Target: Nucleotidyltransferase domain-containing protein from Chitinophagaceae (possibly one domain of it): MTTQQTQILSQIKQSILAIDNNADVLLFGSRARGDFKEDSDWDILVLTENLVDNNLKRNISDNLFYLELDNAIAISTVIVNKKNWADNFKGYPLFFEVKKDGFYI

Starting binder, a nanobody, with residues numbered straight along the chain: QVQLVESGGGLVQAGGSLRLSCAASGFTVNRYNMYWYRQAPGKEREWVAAIYAIGGDTEYADSVKGRFTISRDNAKNTVYLQMNSLKPEDTAVYYCYVRGIGEYWGQGTQVTVSA

The predicted pose of the binder on its target:
């Protein structure tokens, strides 16, 4: 884990927790696997205790946009309620990808 | 910095049991998938067991299913491998492994199962 990668992940986590302080935040995709390219997205799963509505999505997206500009990166987020994730996503490719390759940040 | 230290290996008779420990530092064991691998003399290192961060599910190689149990104790920041009904073919160096952005291996602990 490089210093720059650690700093970016910490900033992503802080930006999300500022909106939803009880969220679990996980990295998945190529950057979690280590097979990423320079222009690969930072694939982020946000597991919230809250209802996933347009206000939550917008507030998280707005905070992450500033981070994308400051670091010249692209952040791709998936926001799911924790119980919904556990109960209803187990048969989906995303669930298996996050389970196999993902980790909490 | 990430460090994994295995312990609990030794000599045991076939049919016996051992519990291996993997003490972790530099990260919290419940945030990452944690794995046990083993390497017998003259063979490639092979996967044995996994405990997943999300959901806490466990998986096992077919050769150890029903005999081995992986677990973790978050308060002690330690991962365990309970090995029951040991066979001579379980003789190997056992390694704790964690993967995040980088890969990290422990030093290994020798398990020897005598007939």
């Amino acid at each position: 884990m490089t210093t720059q990668q650690t700093q970016i992940l910490s900033q992503i986590k802080q930006s999300i927790l500022a909106i939803d302080n009880n969220a679990d935040v996980l990295l998945f995709g190529s950057r979690a696997r280590g097979d990423f390219k320079e222009d690969s997205d930072w694939d982020i799963l946000v597991l919230t205790e809250n209802l996933v509505d347009n206000n939550l999505k917008r507030n998280i997206s707005d905070n992450l946009f500033y981070l994308e500009l400051d670091n010249a990166i692209a952040i791709s987020t998936v926001i799911v309620n924790k119980k919904n994730w556990a109960d209803n996503f187990k048969g989906y490719p995303l669930f298996f990808e996050v389970k196999k390759d993902g980790f909490y940040i | 910095q990430v460090q994994l230290v295995e312990s609990g290996g030794g000599l045991v008779q076939a049919g016996g049991s051992l519990r291996l420990s993997c003490a972790a530092s530099g990260f919290t064991v419940n945030r990452y998938n944690m794995y046990w691998y083993r390497q017998a003399p003259g063979k490639e290192r092979e996967w044995v067991a996994a405990i997943y961060a999300i959901g806490g599910d466990t998986e096992y190689a077919d050769s150890v299913k029903g005999r081995f149990t992986i677990s973790r104790d978050n308060a002690k920041n330690t991962v365990y491998l309970q090995m029951n009904s040991l066979k001579p073919e379980d003789t190997a160096v056992y390694y704790c492994y964690v993967r995040g952005i980088g890969e990290y291996w422990g030093q290994g602990t020798q398990v020897t199962v005598s007939a």

The structures and binding outcomes described here all come from computation; none has been measured in a laboratory.

### Mutant 1: Asp57 to Tyr

What happens when Asp57, an acidic residue in CDR2 of the starting design, is exchanged for a large aromatic one?

Result: Asp57 to Tyr is predicted to weaken binding, and by a large margin, so the starting design remains the running best. There, Asp57 lies against the target's Lys99 and forms a salt bridge with it. With Tyr57 the model finds no placement it can trust, so no new contacts can be read. A likely reason is that tyrosine has no negative charge to offer the lysine.

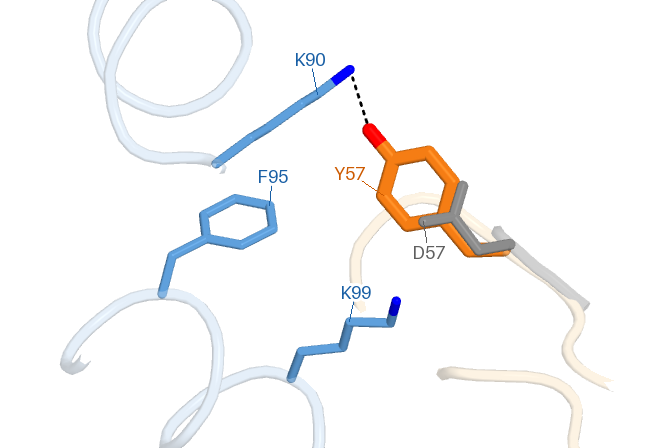
Asp57 to Tyr beside the target's Lys90, Phe95 and Lys99, with the old side chain in gray, the new one in orange and the target's residues in blue. Each close-up shows one of several predicted models, with close polar atoms joined by dashes; the text counts only contacts that most of the models share.

### Mutant 2: Val29 to Ile with Gly102 to Glu

Two edits arrive together: Val29 to Ile in CDR1, which adds a little hydrophobic bulk, and Gly102 to Glu in CDR3, which adds an acidic side chain where there was none. What do they do as a pair?

Result: The pair is predicted to strengthen binding, a plain gain, and both edits carry forward into the new running best. Residue 29 has no steady contact with the target before or after. Gly102 only grazes the target's Met1, whereas the Glu102 side chain hydrogen-bonds to Met1's backbone and lies against the residue. Nearby, Arg99 trades its salt bridge with the target's Asp101 for a hydrogen bond to that residue's backbone. The new Glu102 contacts may account for the gain, but the edits are not tested apart.

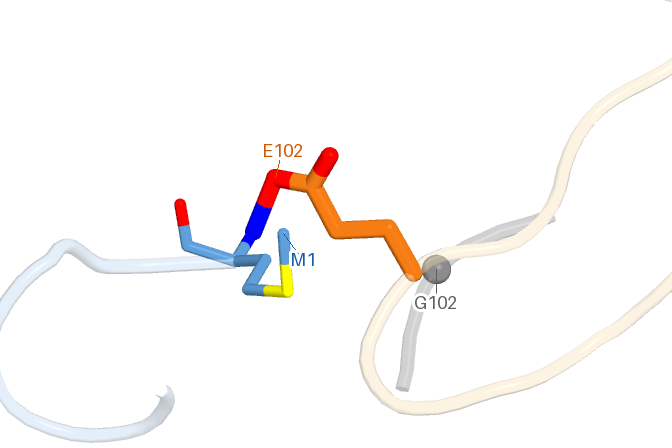
Gly102 to Glu beside the target's Met1.

### Mutant 3: Ala53 to Phe with Arg99 to Phe

Can two phenylalanines serve here, one replacing the small Ala53 in CDR2 and the other the charged Arg99 in CDR3?

Result: Together, Ala53 to Phe and Arg99 to Phe are predicted to weaken binding severely, and the running best stands. In it, Ala53 nestles against the target's Tyr104, while the Arg99 side chain hydrogen-bonds to the backbone of the target's Ala32 and Asp101. The double mutant has no reliable modelled pose. Phenylalanine cannot replace arginine's hydrogen bonds, and it is much bulkier than alanine; either change could be at fault.

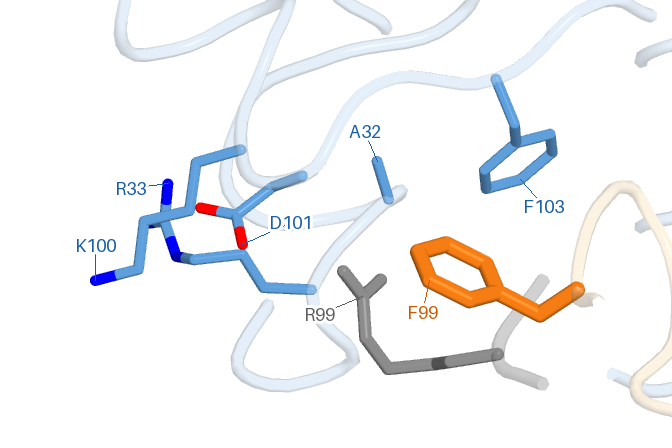
Arg99 to Phe beside the target's Ala32, Arg33, Lys100, Asp101 and Phe103.

### Mutant 4: Asn30 to Arg with Tyr52 to Trp

How does the running best respond to a new positive charge in CDR1, from Asn30 to Arg, combined with a larger aromatic ring in CDR2, from Tyr52 to Trp?

Result: A large loss: this pair is predicted to weaken binding, and neither edit is kept. Before the change, Asn30 has only marginal contact with the target's Tyr104. Tyr52 does more, lying against the target's Lys99 and Lys100 and hydrogen-bonding to Lys100. The mutant's own contacts cannot be read with any confidence. Added positive charge near a lysine-rich surface may be unhelpful, but the trial does not say which edit matters.

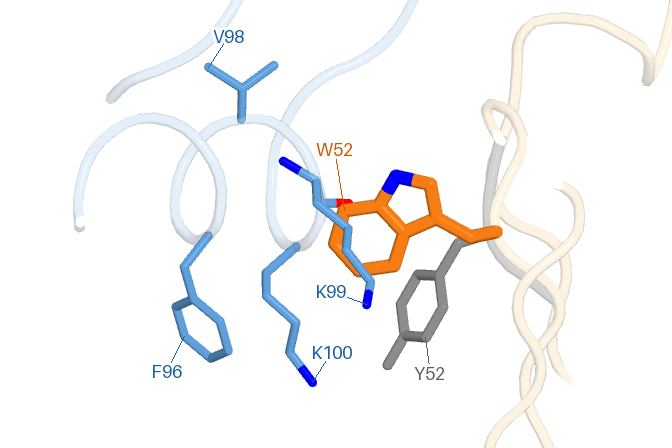
Tyr52 to Trp, laid onto the earlier design's pose, beside the target's Phe96, Val98, Lys99 and Lys100.

### Mutant 5: Tyr32 to Arg

Tyr32 is an aromatic residue in CDR1. What does a long, positively charged side chain do in its place?

Result: Tyr32 to Arg is predicted to weaken binding, a plain loss rather than a drastic one, and it is set aside. Tyr32 rests against the target's Phe103; Arg32 makes no steady contact at all. The neighbouring Arg31 also shifts, giving up hydrogen bonds with the target's Tyr104 and Ile105 but gaining a salt bridge with the target's Asp24. That new salt bridge evidently does not make up the difference, perhaps because an aromatic partner suits Phe103 better than a charged one.

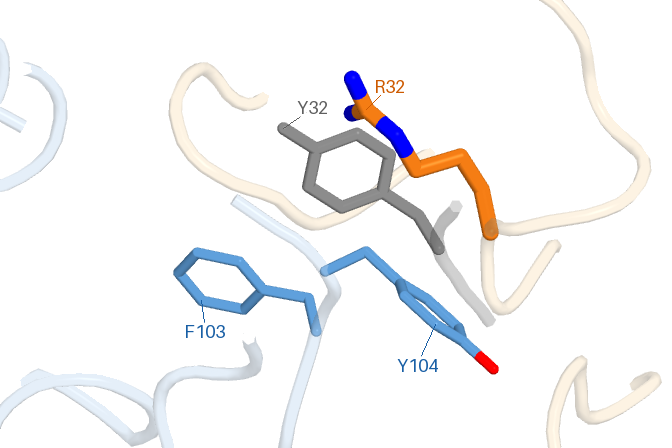
Tyr32 to Arg beside the target's Phe103 and Tyr104.

### Mutant 6: Ile101 to Leu

Isoleucine and leucine have the same atoms in a different branching pattern. Does the swap matter at Ile101, in CDR3?

Result: With Ile101 to Leu, the design is predicted to strengthen binding, again a plain gain, and the edit joins the running best. Ile101 sits against the target's Met1, Leu9 and Phe103. Leu101 keeps Leu9 and Phe103, leaves Met1, and picks up the target's Gln5 and Thr6. Leucine's different shape may simply fit this largely hydrophobic patch better.

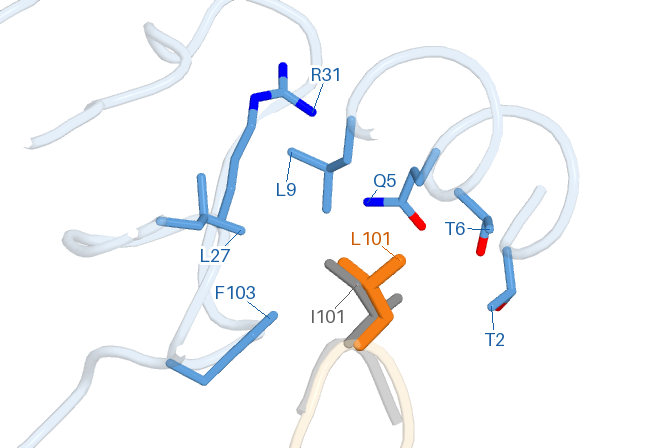
Ile101 to Leu beside the target's Thr2, Gln5, Thr6, Leu9, Leu27, Arg31 and Phe103.

### Mutant 7: Arg31 to Trp with Arg99 to Asn

Two arginines change at once: Arg31 to Trp in CDR1 and Arg99 to Asn in CDR3. Can the running best spare both positive charges?

Result: Losing both is predicted to weaken binding by a wide margin, and the running best is unchanged. Arg31 has a mixed role: its positive charge sits near the target's Lys13, yet it lies against the target's Tyr104 and shares a backbone-to-backbone hydrogen bond with it. Arg99 reaches the backbone of the target's Ala32 and Asp101. No dependable pose emerges for the mutant. Asparagine is shorter than arginine and uncharged, which may cost the Arg99 contacts, but the share due to Trp31 is unknown.

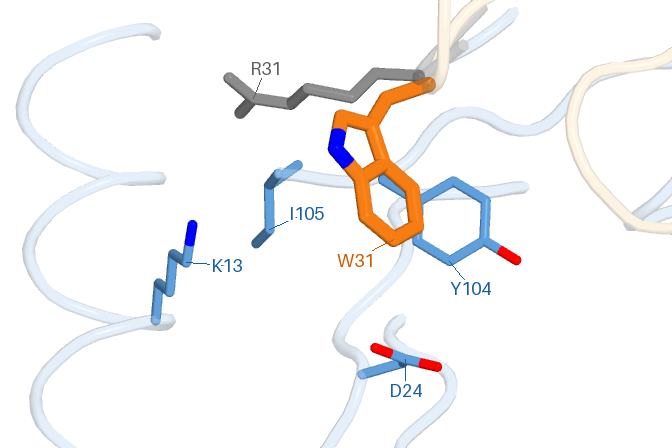
Arg31 to Trp, laid onto the earlier design's pose, beside the target's Lys13, Asp24, Tyr104 and Ile105.

### Mutant 8: Asp57 to Asn

Asparagine is close to aspartate in size but carries no charge. Is that enough at CDR2 position 57?

Result: Even this modest-looking edit, Asp57 to Asn, is predicted to weaken binding strongly, and Asp57 stays. The salt bridge with the target's Lys99 disappears, leaving Asn57 with only a faint touch on that lysine. Contacts elsewhere go too: Arg31's backbone hydrogen bond with the target's Tyr104, Ala53's contact with the same tyrosine, and Leu101's with Gln5. Because the size hardly changes, the missing negative charge is the likeliest cause.

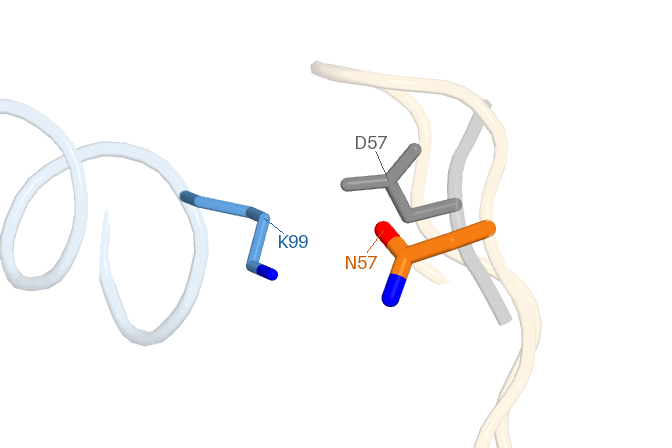
Asp57 to Asn beside the target's Lys99.

### Mutant 9: Gly100 to Leu with Leu101 to Pro

What if two neighbours in CDR3 change together, Gly100 to Leu and Leu101 to Pro?

Result: The double edit is predicted to weaken binding, with a large drop, and it is not adopted. Gly100 makes only slight contact with the target's Ala32 and Phe103, while Leu101 is well buried among Gln5, Thr6, Leu9 and Phe103. The model offers no trustworthy pose for the mutant. Proline is rigid and may not let the loop keep its shape, though the bulk added at position 100 could equally be to blame.

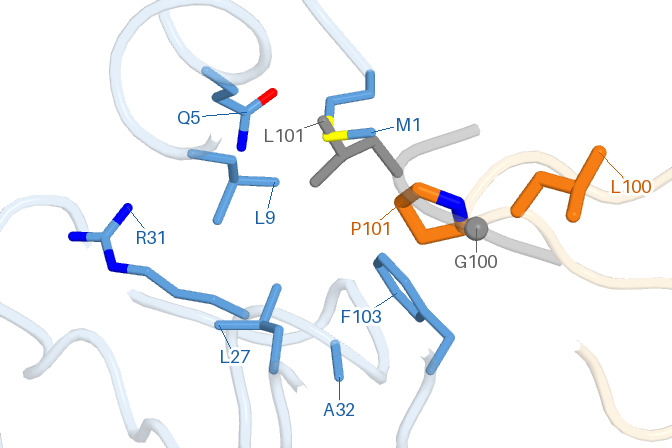
Gly100 to Leu and Leu101 to Pro beside the target's Met1, Gln5, Leu9, Leu27, Arg31, Ala32 and Phe103.

### Mutant 10: Asn33 to Asp with Ile54 to Tyr

Here Asn33 to Asp puts a negative charge in CDR1, and Ile54 to Tyr puts a bulky ring in CDR2. How does the pair fare?

Result: Binding is predicted to weaken greatly, so both original residues remain. The Asn33 side chain hydrogen-bonds to the backbone of the target's Lys99 and Lys100. Ile54 sits in a hydrophobic setting formed by the target's Leu26, Phe95, Val98 and Tyr104. The mutant's contacts cannot be modelled reliably. Tyrosine may be too large for Ile54's place, but the effect of Asp33 cannot be separated from it.

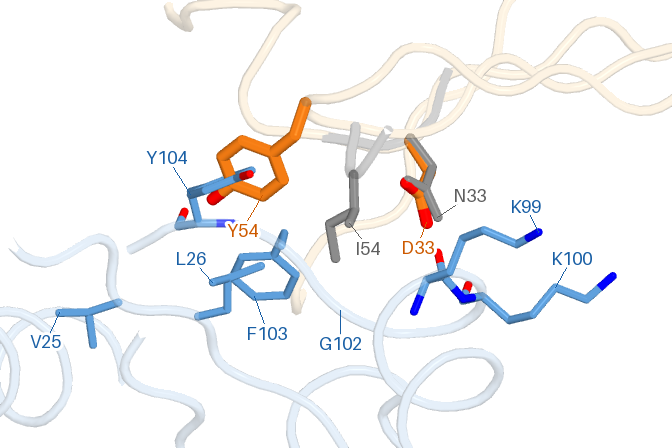
Ile54 to Tyr and Asn33 to Asp, laid onto the earlier design's pose, beside the target's Val25, Leu26, Lys99, Lys100, Gly102, Phe103 and Tyr104.

### Mutant 11: Ala53 to Leu

Would a larger hydrophobic side chain at Ala53, in CDR2, gain more contact with the target?

Result: Ala53 to Leu, tested alone, is predicted to weaken binding by a large amount, and alanine is retained. Ala53 fits against the target's Tyr104; with Leu53, the model no longer gives a pose worth interpreting. Since leucine is also hydrophobic, size is the likelier problem: there may be little room here for anything bigger than alanine.

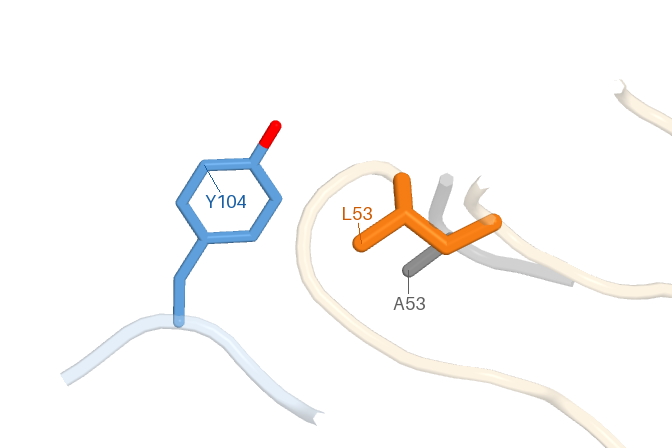
Ala53 to Leu beside the target's Tyr104.

### Mutant 12: Gly100 to Gln

Gly100, in CDR3, has no side chain. What follows from giving it a long polar one?

Result: Gly100 to Gln is predicted to weaken binding, a plain loss, and glycine keeps its place. Residue 100 itself changes little, brushing the target's Ala32 and Phe103 both before and after. The differences lie elsewhere: Ala53 and Ile54 lose the target's Tyr104, Glu102 loses a hydrogen bond to Thr2, and Ile54 gains contact with Lys99. The added bulk may disturb the fit indirectly.

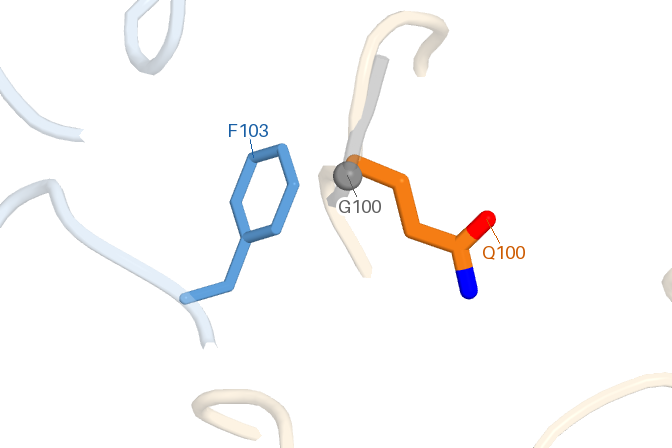
Gly100 to Gln beside the target's Phe103.

### Mutant 13: Ala53 to Tyr with Ile54 to Glu

Two adjacent CDR2 residues change: Ala53 to Tyr, small to large, and Ile54 to Glu, hydrophobic to acidic. What does the running best make of them?

Result: Together they are predicted to weaken binding heavily, and neither is carried forward. Ala53 normally meets the target's Tyr104, and Ile54 meets Leu26, Phe95, Val98 and Tyr104. No confident arrangement replaces these contacts. A charged glutamate is a poor match for such hydrophobic company, and tyrosine is far larger than alanine, but the two effects stay entangled.

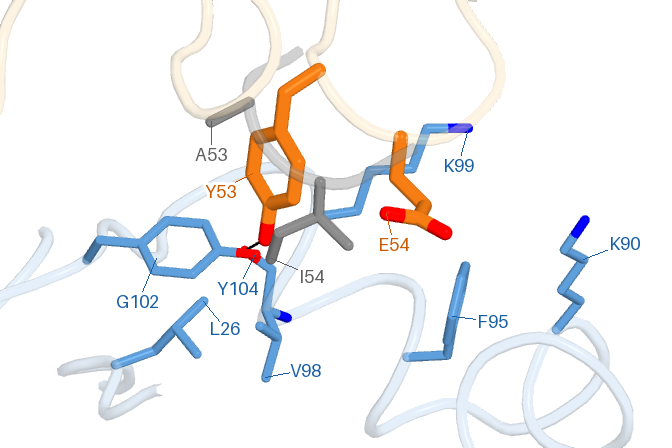
Ile54 to Glu and Ala53 to Tyr beside the target's Leu26, Lys90, Phe95, Val98, Lys99, Gly102 and Tyr104.

### Mutant 14: Leu101 to Ser

How much depends on the hydrophobic side chain of Leu101, in CDR3, if small, polar serine takes over?

Result: A great deal, it seems: Leu101 to Ser is predicted to weaken binding by a wide margin, and leucine stays. Leu101 is in firm contact with the target's Gln5, Thr6, Leu9 and Phe103, while Ser101 manages only light touches on Met1, Thr6, Leu9 and Phe103. Arg31 gains a salt bridge with the target's Asp24, but contacts to Tyr104 and Thr2 are lost. Serine is probably too small and too polar to fill the hydrophobic patch.

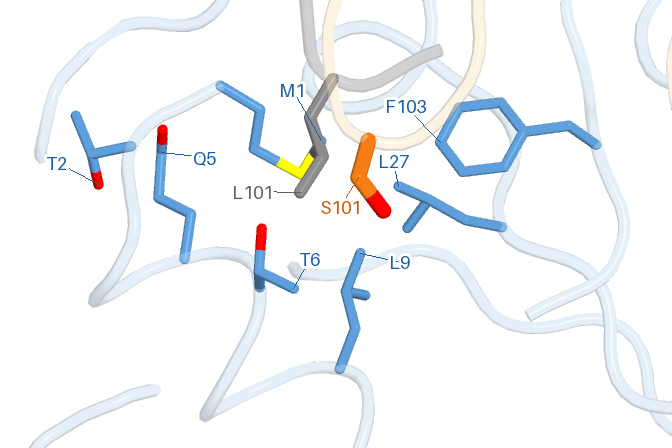
Leu101 to Ser beside the target's Met1, Thr2, Gln5, Thr6, Leu9, Leu27 and Phe103.

### Mutant 15: Ile54 to Val

Valine is isoleucine made slightly shorter. What does that small trim do at CDR2 position 54?

Result: Ile54 to Val is predicted to strengthen binding, a plain improvement, and Val54 enters the running best. Ile54 touches the target's Leu26, Phe95, Val98 and Tyr104; Val54 keeps Phe95 and turns to Trp85 and Lys99 instead. The side chain stays hydrophobic, which suits the aromatic neighbours, but the contact lists alone do not explain why the smaller one does better.

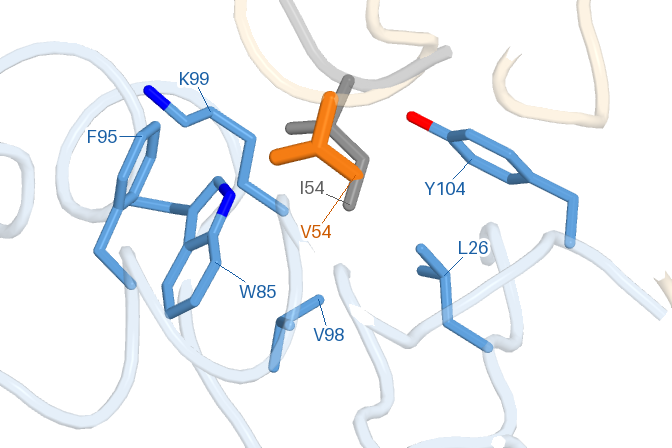
Ile54 to Val beside the target's Leu26, Trp85, Phe95, Val98, Lys99 and Tyr104.

### Mutant 16: Asp57 to Lys

What if the charge at Asp57, in CDR2, is reversed outright?

Result: Asp57 to Lys is predicted to weaken binding, once more by a large margin, and the running best holds. Asp57 lies against the target's Lys99 and pairs with it in a salt bridge. Lys57 leaves no pose that can be read with confidence. Two positive charges would be expected to repel each other here.

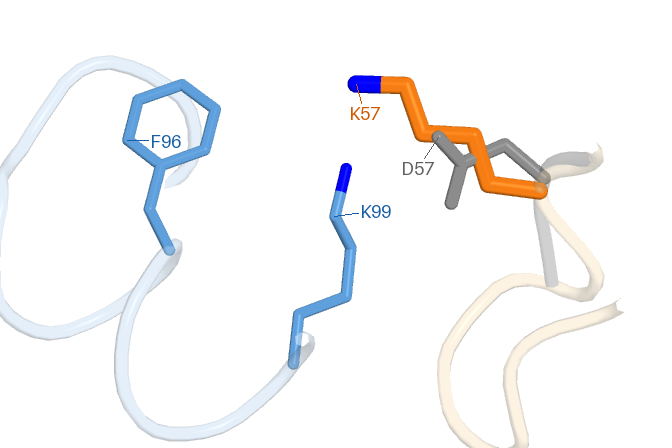
Asp57 to Lys, laid onto the earlier design's pose, beside the target's Phe96 and Lys99.

### Mutant 17: Arg99 to Gln

Glutamine can still form hydrogen bonds but has no charge. Can it stand in for Arg99, in CDR3?

Result: Arg99 to Gln is predicted to weaken binding sharply, so arginine stays. The Arg99 side chain hydrogen-bonds to the backbone of the target's Ala32 and Asp101; Gln99 bonds to the backbone of Arg33 instead. Glutamine is shorter and uncharged, and probably cannot reproduce arginine's reach.

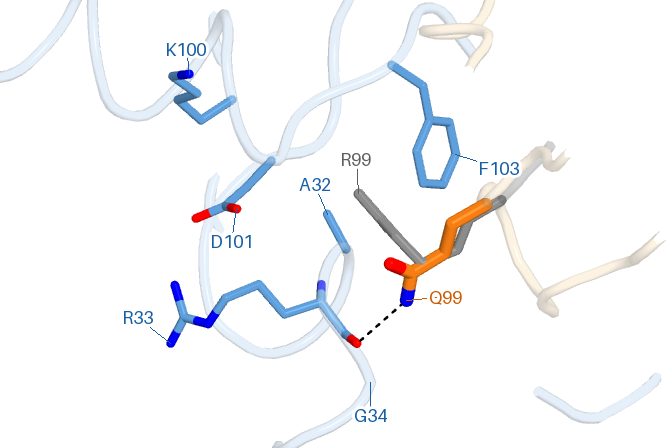
Arg99 to Gln beside the target's Ala32, Arg33, Gly34, Lys100, Asp101 and Phe103.

### The best design

The overall best is the design holding Val29 to Ile, Ile54 to Val, Ile101 to Leu and Gly102 to Glu. It is predicted to bind far more strongly than the starting nanobody.

Best design: QVQLVESGGGLVQAGGSLRLSCAASGFTINRYNMYWYRQAPGKEREWVAAIYAVGGDTEYADSVKGRFTISRDNAKNTVYLQMNSLKPEDTAVYYCYVRGLEEYWGQGTQVTVSA

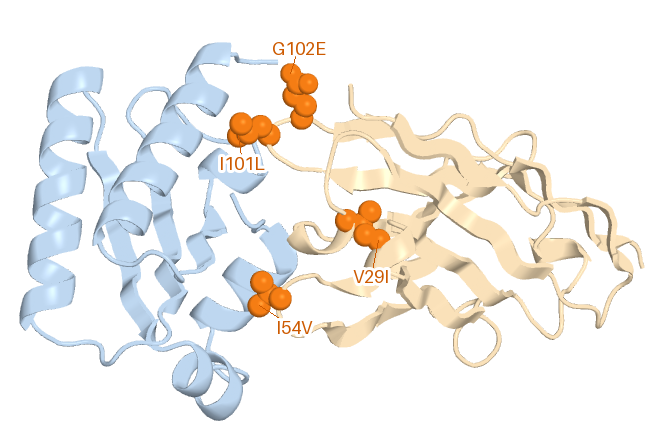
The whole final complex, with the target in pale blue, the binder in pale orange and the side chains that differ from the start as orange spheres.

### What this target wants from a binder

The predictions favor an acidic residue at binder position 57, facing the target's Lys99: aromatic, neutral and positive replacements all lose heavily. At position 101 they favor a hydrophobic side chain, leucine over isoleucine, against the target's Leu9 and Phe103; serine fails there. Position 54 favors a compact hydrophobic residue, with valine ahead of isoleucine. Tyrosine and glutamate fail there, though only alongside other edits.

Position 53 is best kept small beside the target's Tyr104. Leucine alone is enough to spoil it, and the larger aromatics fail in company. Arginine is favored at position 99 for its hydrogen bonds to the target's backbone, and an aromatic residue at position 32 for the target's Phe103. Glycine is the better choice at position 100.

Some lessons stay open. Glu102 gains contact with the target's Met1, but it arrives with Ile29. Asn33 and Tyr52 make useful-looking contacts with Lys99 and Lys100, yet they are tested only in pairs, as is Arg31. The predictions give reason to avoid removing the negative charge opposite Lys99, crowding Tyr104, and putting polar groups into the hydrophobic patch around Leu9.